Designing a minibinder against a Hyphomicrobiales sulfurtransferase

Target sulfurtransferase: MHADELTPEQAWHALVDRPSARLVDVRTEPEWLYVGEPDIAGTSKPLLKICWHVFPTMTVNEGFIDQLRASASPDDMLLFLCRSGGRSLAAARAAAAAGYRHAYSIAGGFEGPVDERGHRSTREGWKFAGLPWKQP

Starting binder: MSLKEVKKQIEMLLQILYLDRVEFTEDEEEKEYIKEAYLELIELVEENPKKVSPAVEKFVEGSITPEYIERLKKLLEIYEEKAEEEEEEEQ

Structure prediction before any mutation:
Amino acid sequence: MHADELTPEQAWHALVDRPSARLVDVRTEPEWLYVGEPDIAGTSKPLLKICWHVFPTMTVNEGFIDQLRASASPDDMLLFLCRSGGRSLAAARAAAAAGYRHAYSIAGGFEGPVDERGHRSTREGWKFAGLPWKQP
Amino acid sequence: MSLKEVKKQIEMLLQILYLDRVEFTEDEEEKEYIKEAYLELIELVEENPKKVSPAVEKFVEGSITPEYIERLKKLLEIYEEKAEEEEEEEQ
């Protein structure tokens, strides 16, 4: 696990215990609507939704840092979440380069990687960890 | 549901299926092929309604998420009806 990564459990504990912790979901609108999203209502914090790739072209969001600055301060602890960890690691590193001193990617993301049988959430991720989530 | 809304929902489901397929393979050439096929489908949904269903059928043959495929089939039926209605009104 990379030094700029946290497990889903570590991220949840940070969200509960630290006032400055923010969860940033960097997935796309189709993923929020069809796959679901973390349910962090119990932390009294909003889920920040700032895509890393823009739907439908899937190009990098050139406004990502500007949108992040509109939603969070440089001193906040930022916990980035994507589907399986790739986009959120890129997002965390971009945030760190832009001056966010406490930027982390959540290992395994929301759903985790695909296993040998083509299934997700069987080895790692937010859902595998049993953390709260909802689907429309 | 309007034609615009149906198009958007089809595009959303195509993006989900695209993400599943590219994460399922490690072959960079295959990933590029899947991306090109996905982007072509997005263009067809917007510009060429008559070609959408055959192209979608080919694309979903590699999918492992049957619930999204069933939803997509339903949307395609609505899409074809609304596209035919627009053609008749323009004649």

The structures and the effect of every substitution are computed predictions, not measurements.

1. How would M12Y + F24W + Y38W change the binder's interaction with the target? It is predicted to weaken it. In the starting design, our first template, M12 nestles among the target's E29, P30, L33, Y34 and F55, while F24 meets target V114 and Y38 hydrogen-bonds to target P56's backbone. The variant cannot be placed reliably, perhaps because three larger side chains crowd the interface.

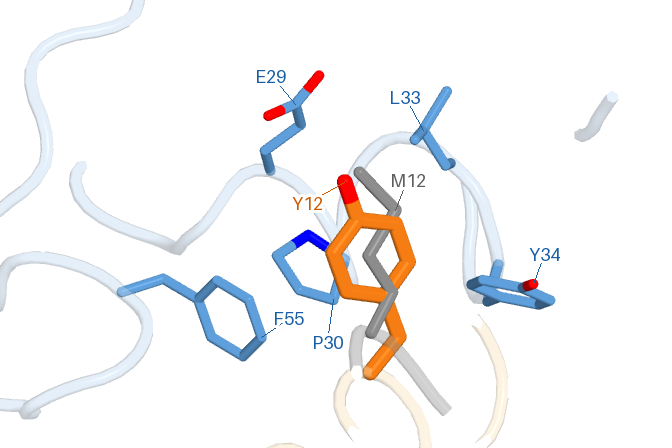
M12Y near target P30, L33, Y34 and F55, with the old side chain gray, the new one orange and target residues blue. Dashes in these pictures mark polar contacts in a single prediction; the discussion ignores those that don't recur across predictions.

2. Is M12H + Y68A harmful or helpful? Harmful, the prediction suggests, and the binding position becomes uncertain. Histidine puts a polar ring in place of flexible methionine, while alanine removes the ring that rests on target Y34 and hydrogen-bonds to its backbone. Either could be responsible.

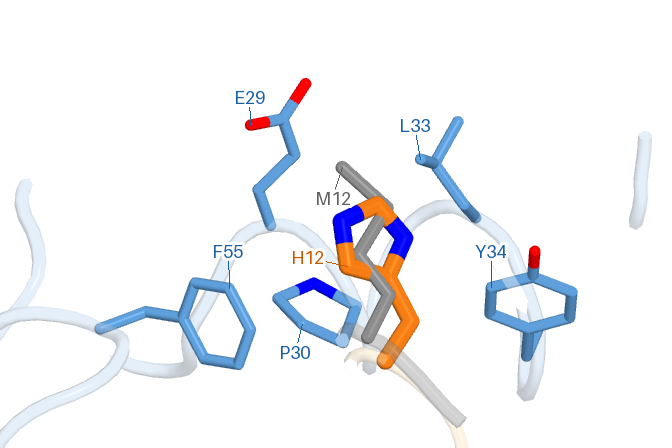
M12H near target P30, L33, Y34 and F55.

3. Does Q15S + Y68F retain, exceed or fall short of the template's predicted binding? It far exceeds it. On the first helix, Q15 hydrogen-bonds to target T28 and touches P30, F55 and M58; serine keeps only the F55 contact. F68 loses tyrosine's hydrogen bond but lies against both Y34 and V35 of the target, and binder Q9 gains a hydrogen bond to Y34. A closer fit may outweigh the lost bonds. Both substitutions enter the template.

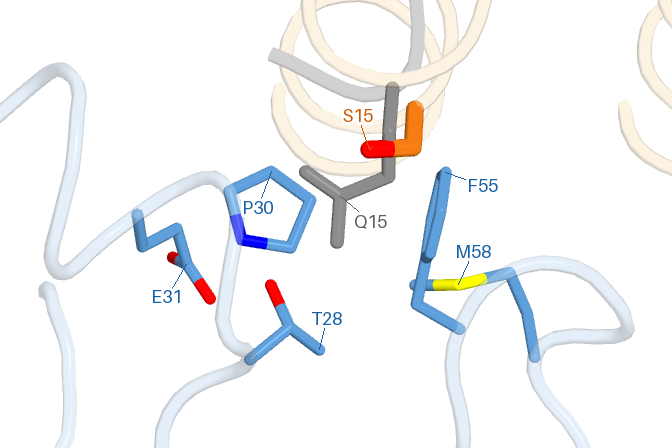
Q15S near target T28, P30, F55 and M58.

4. What consequence does Y18I + Y38V + F68E have? Predicted binding becomes much weaker, with no dependable placement. Three rings disappear: Y18 from target M58, Y38 from P56 and M58, and F68 from Y34 and V35. Smaller or charged replacements probably cover these nonpolar surfaces poorly.

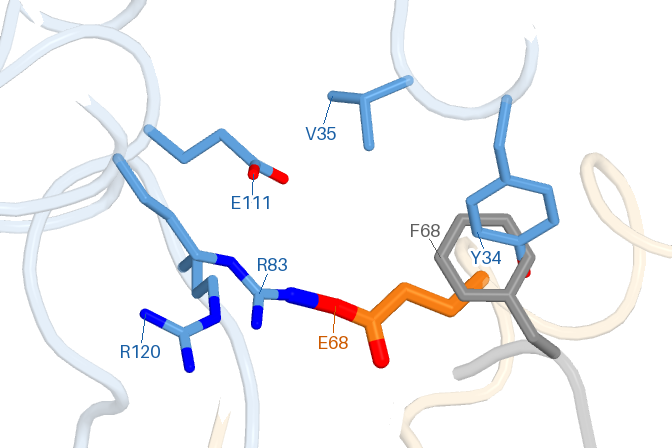
F68E near target Y34, V35 and R83.

5. Does E11L + F24Y leave predicted binding unchanged? No, it goes down. L11 still touches target F55, and Y24 still touches target V114. Binder T65 loses its own contact with V114, but the contacts offer no clear explanation.

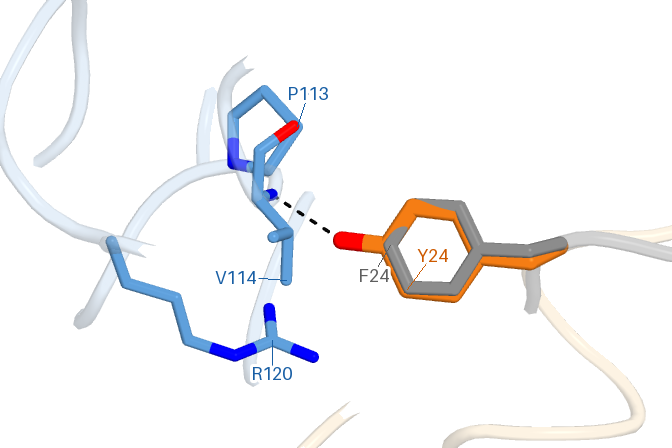
F24Y near target P113, V114 and R120.

6. How would Q9R + F24I + Y38L change the interaction? It is expected to weaken it greatly, and no trustworthy complex emerges. The substitutions replace the hydrogen-bond partners of target Y34 and P56, along with the ring on target V114. Leucine can pack, but it has no hydroxyl to offer P56's backbone.

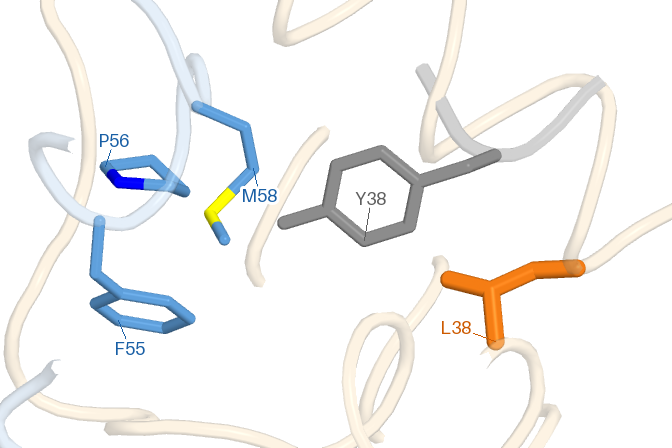
Y38L, laid onto the template's pose, near target F55, P56 and M58.

7. Is I10V + E11M + K35H harmful or helpful? Helpful, according to the prediction. On the second helix, K35 only grazes the target's T57 to T59 loop, whereas histidine hydrogen-bonds to T57's backbone. M11 offers target F55 a nonpolar neighbor, and position 10 makes no lasting contact either way. The new bond is a plausible contributor, though untested alone. All three join the template.

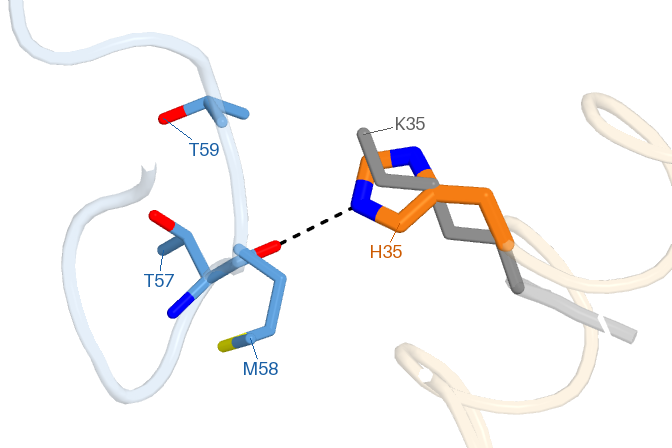
K35H near target T57, M58 and T59.

8. Does S15G + D20S + Y38F retain, exceed or fall short of the template's predicted binding? It falls far short, and its placement is unresolved. Glycine removes the side chain touching target F55 and M58 and may loosen the helix. Serine gives up D20's salt bridges to target R83 and R120, while phenylalanine lacks the hydroxyl that bonds to target P56.

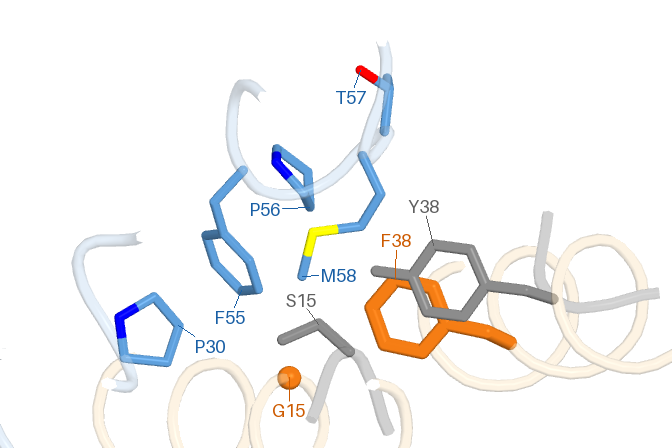
Y38F and S15G near target F55, P56 and M58.

9. What consequence does Q9Y + L13I + L19W have? Modelled binding becomes much weaker. Y9 loses the hydrogen bond to target Y34, though I13 still touches that ring. W19 trades target E31 for H53, keeping M58 and R87. Binder E23 gains a salt bridge to R87, but S15 and F24 lose contacts, suggesting that the added bulk shifts the first helix.

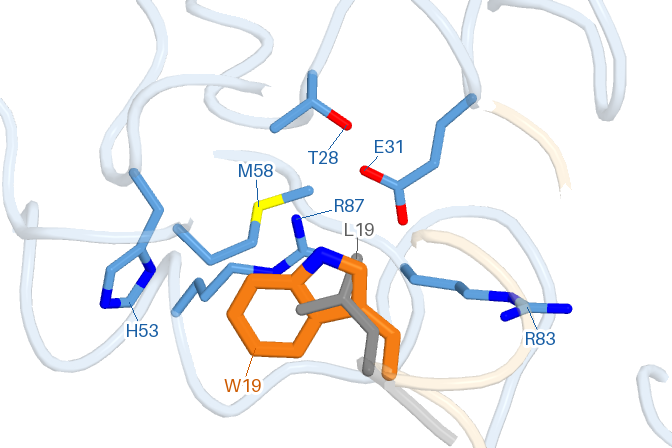
L19W near target E31, H53, M58 and R87.

10. Does M11V + M12L + L13V leave predicted binding unchanged? No, it drops sharply. All three still touch the target's F55 or Y34, and only position 12's contact with target E29 disappears. That explains little, though valines have short reach and tend to destabilize helices.

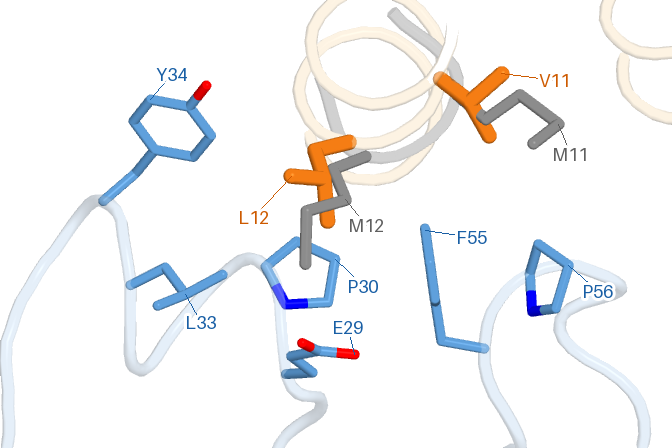
M12L and M11V near target P30, L33, Y34 and F55.

11. How would L19F + F24E + F68I change the interaction? It would weaken it, by prediction. F19 keeps leucine's partners and adds target T28, but neither E24 nor I68 holds a stable contact. Losing the ring on target V114, along with binder Q9's hydrogen bond to Y34, may cost more than F19 adds.

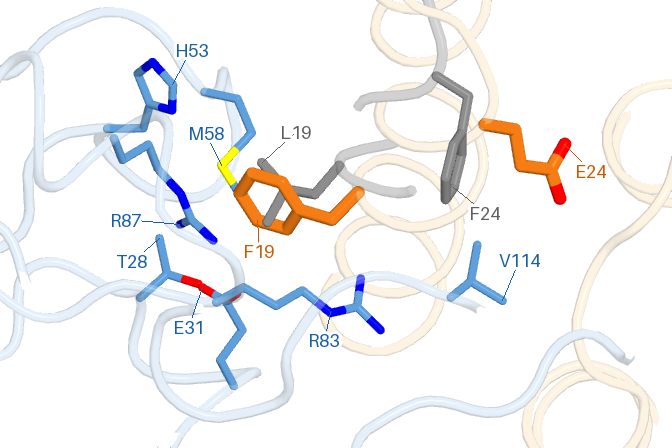
L19F and F24E near target T28, E31, M58, R87 and V114.

12. Is L13I + S15A + L39Q harmful or helpful? Harmful, the model suggests. I13 and A15 keep their target partners, while polar Q39 largely withdraws from target T57. Binder K8 and H35 gain contacts with target E29 and M58, respectively, so added contacts do not guarantee improvement.

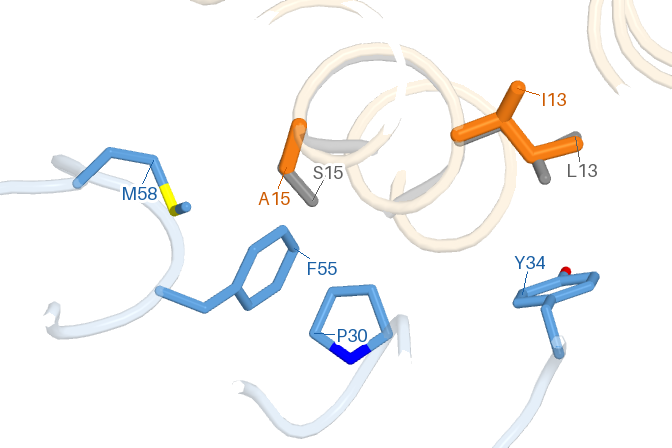
S15A and L13I near target Y34, F55 and M58.

13. Does L13I + S15N + I64V retain, exceed or fall short of the template's predicted binding? It falls well short. N15 trades target M58 for P30, and V64, in a binder loop, leaves target V114. I13 stays on target Y34, but binder I16 loses it, hinting at a poorer fit along the first helix.

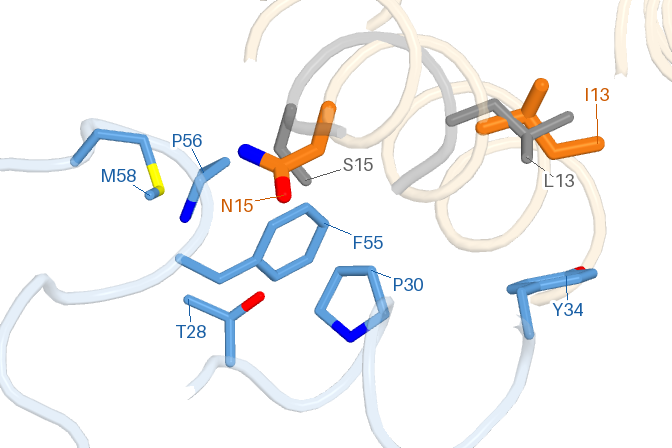
S15N and L13I near target P30, Y34, F55 and M58.

14. What consequence does M12E + I64K + T65D have? Predicted binding becomes stronger. E12 keeps methionine's contacts with target P30, Y34 and F55 and hydrogen-bonds to Y34, as binder Q9's bond lapses. K64 merely brushes target V114. D65 forms salt bridges with target R83 and R120, where threonine had no lasting contact, while binder D20 releases R83. The new polar pairings probably outweigh the lost packing. All three enter the template.

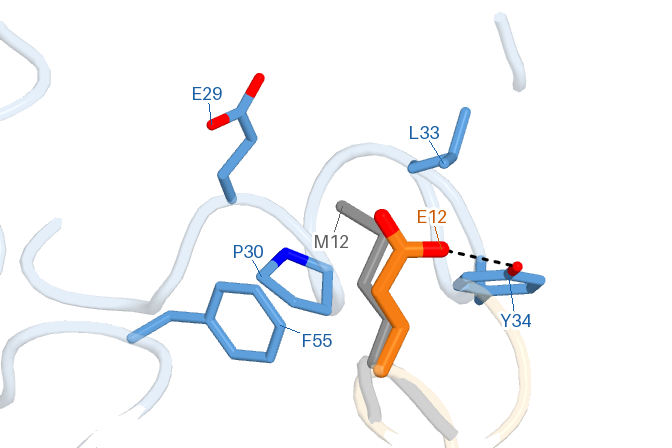
M12E near target P30, Y34 and F55.

15. Does L13V + I16V + F68L leave predicted binding unchanged? No, it falls steeply. Three nonpolar side chains around target Y34 shrink: V13 still touches it, V16 no longer does, and L68 loses the neighboring V35. Target R83 also switches from binder D65 back to D20. This patch seems to need fuller coverage.

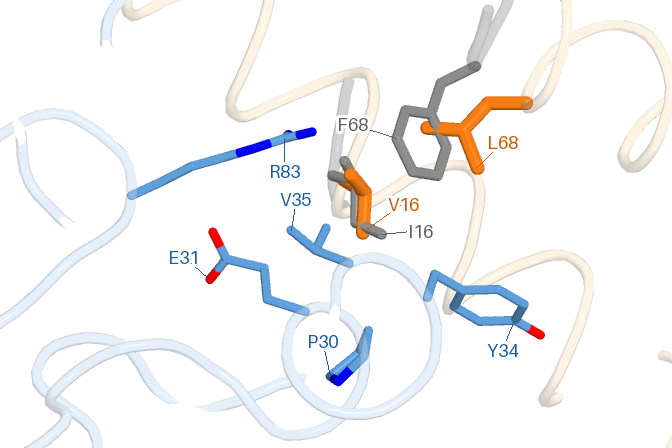
I16V and F68L near target P30, E31, Y34 and V35.

16. How would D20Q + D65W + F68Y change the interaction? It is predicted to weaken it severely. Q20 merely rests against target R83, W65 finds no stable partner, and Y68 only skims target Y34 and V35. Removing both aspartates eliminates their salt bridges to the target's arginines, a likely cost.

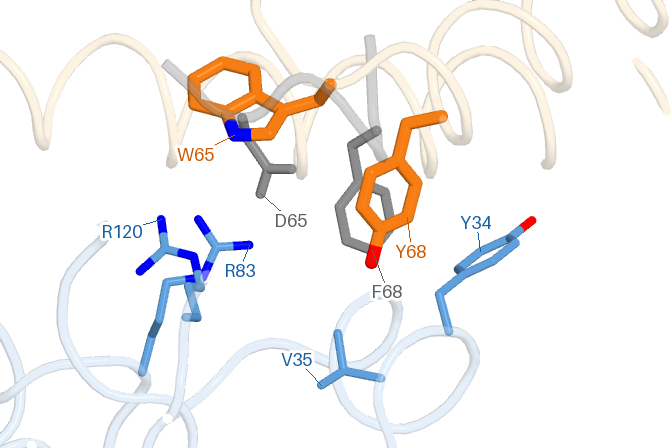
F68Y and D65W near target Y34, V35, R83 and R120.

17. Is E12W + Y38I + L39T harmful or helpful? Very harmful, in the prediction, which finds no reliable binding position. Bulky tryptophan replaces the glutamate bonded to target Y34, isoleucine cannot hydrogen-bond to target P56, and threonine offers target T57 less nonpolar surface. Their separate effects are unknown.

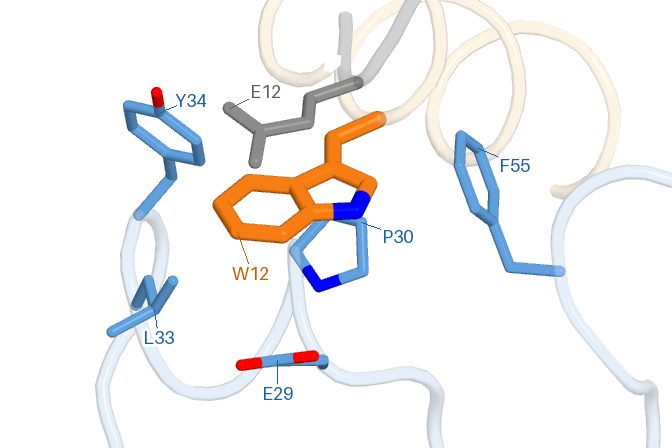
E12W near target P30, L33, Y34 and F55.

18. Does D20S + P66K retain, exceed or fall short of the template's predicted binding? It roughly retains it. S20 exchanges a salt bridge with target R120 for a hydrogen bond to R83, while K66 leaves target G118 and grazes R117. With binder D65 present, the charge at position 20 may be dispensable. The template stays as it is.

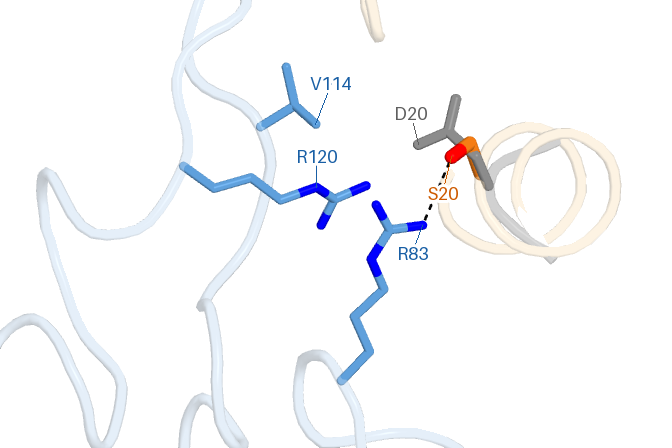
D20S near target R83, V114 and R120.

The best design comes from trial 14 and carries I10V + E11M + M12E + Q15S + K35H + I64K + T65D + Y68F. It is predicted to bind far better than the start, with a confidently modelled interface.

Final binder: MSLKEVKKQVMELLSILYLDRVEFTEDEEEKEYIHEAYLELIELVEENPKKVSPAVEKFVEGSKDPEFIERLKKLLEIYEEKAEEEEEEEQ

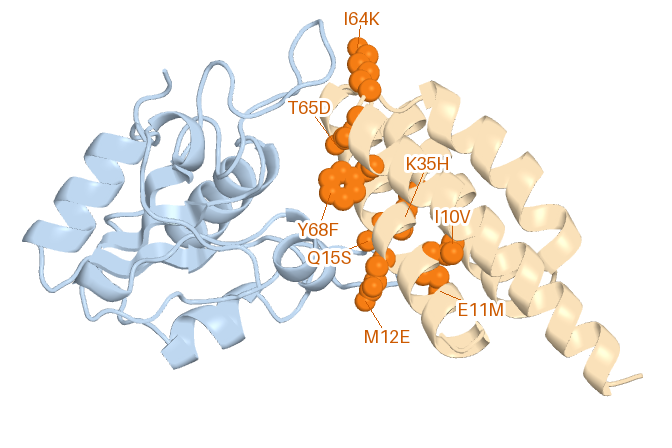
The final complex, with the target pale blue, the binder pale orange and side chains that differ from the start as orange spheres.

What does this target want? Since substitutions always come in groups, each preference is an inference. Around the target's P30, Y34, V35 and F55, the predictions favor nonpolar coverage from binder M11, L13, I16 and F68, a small serine at 15, and a glutamate at 12 that both packs and hydrogen-bonds. Along the target's P56 to M58 loop, they favor backbone hydrogen bonds from binder H35 and Y38, supported by packing from Y18, L19 and L39. At the target's R83 and R120, they favor acidic partners, with binder D65 reaching both and E23 reaching R120, while F24 covers nearby V114.

The predictions disfavor rings at binder position 12, larger residues at 19, beta-branched residues at 13, shrinking the side chains around target Y34, and removing both D20 and D65. Above all, they favor keeping Y38: every variant that replaces it, even with phenylalanine, lacks a reliable placement on the target.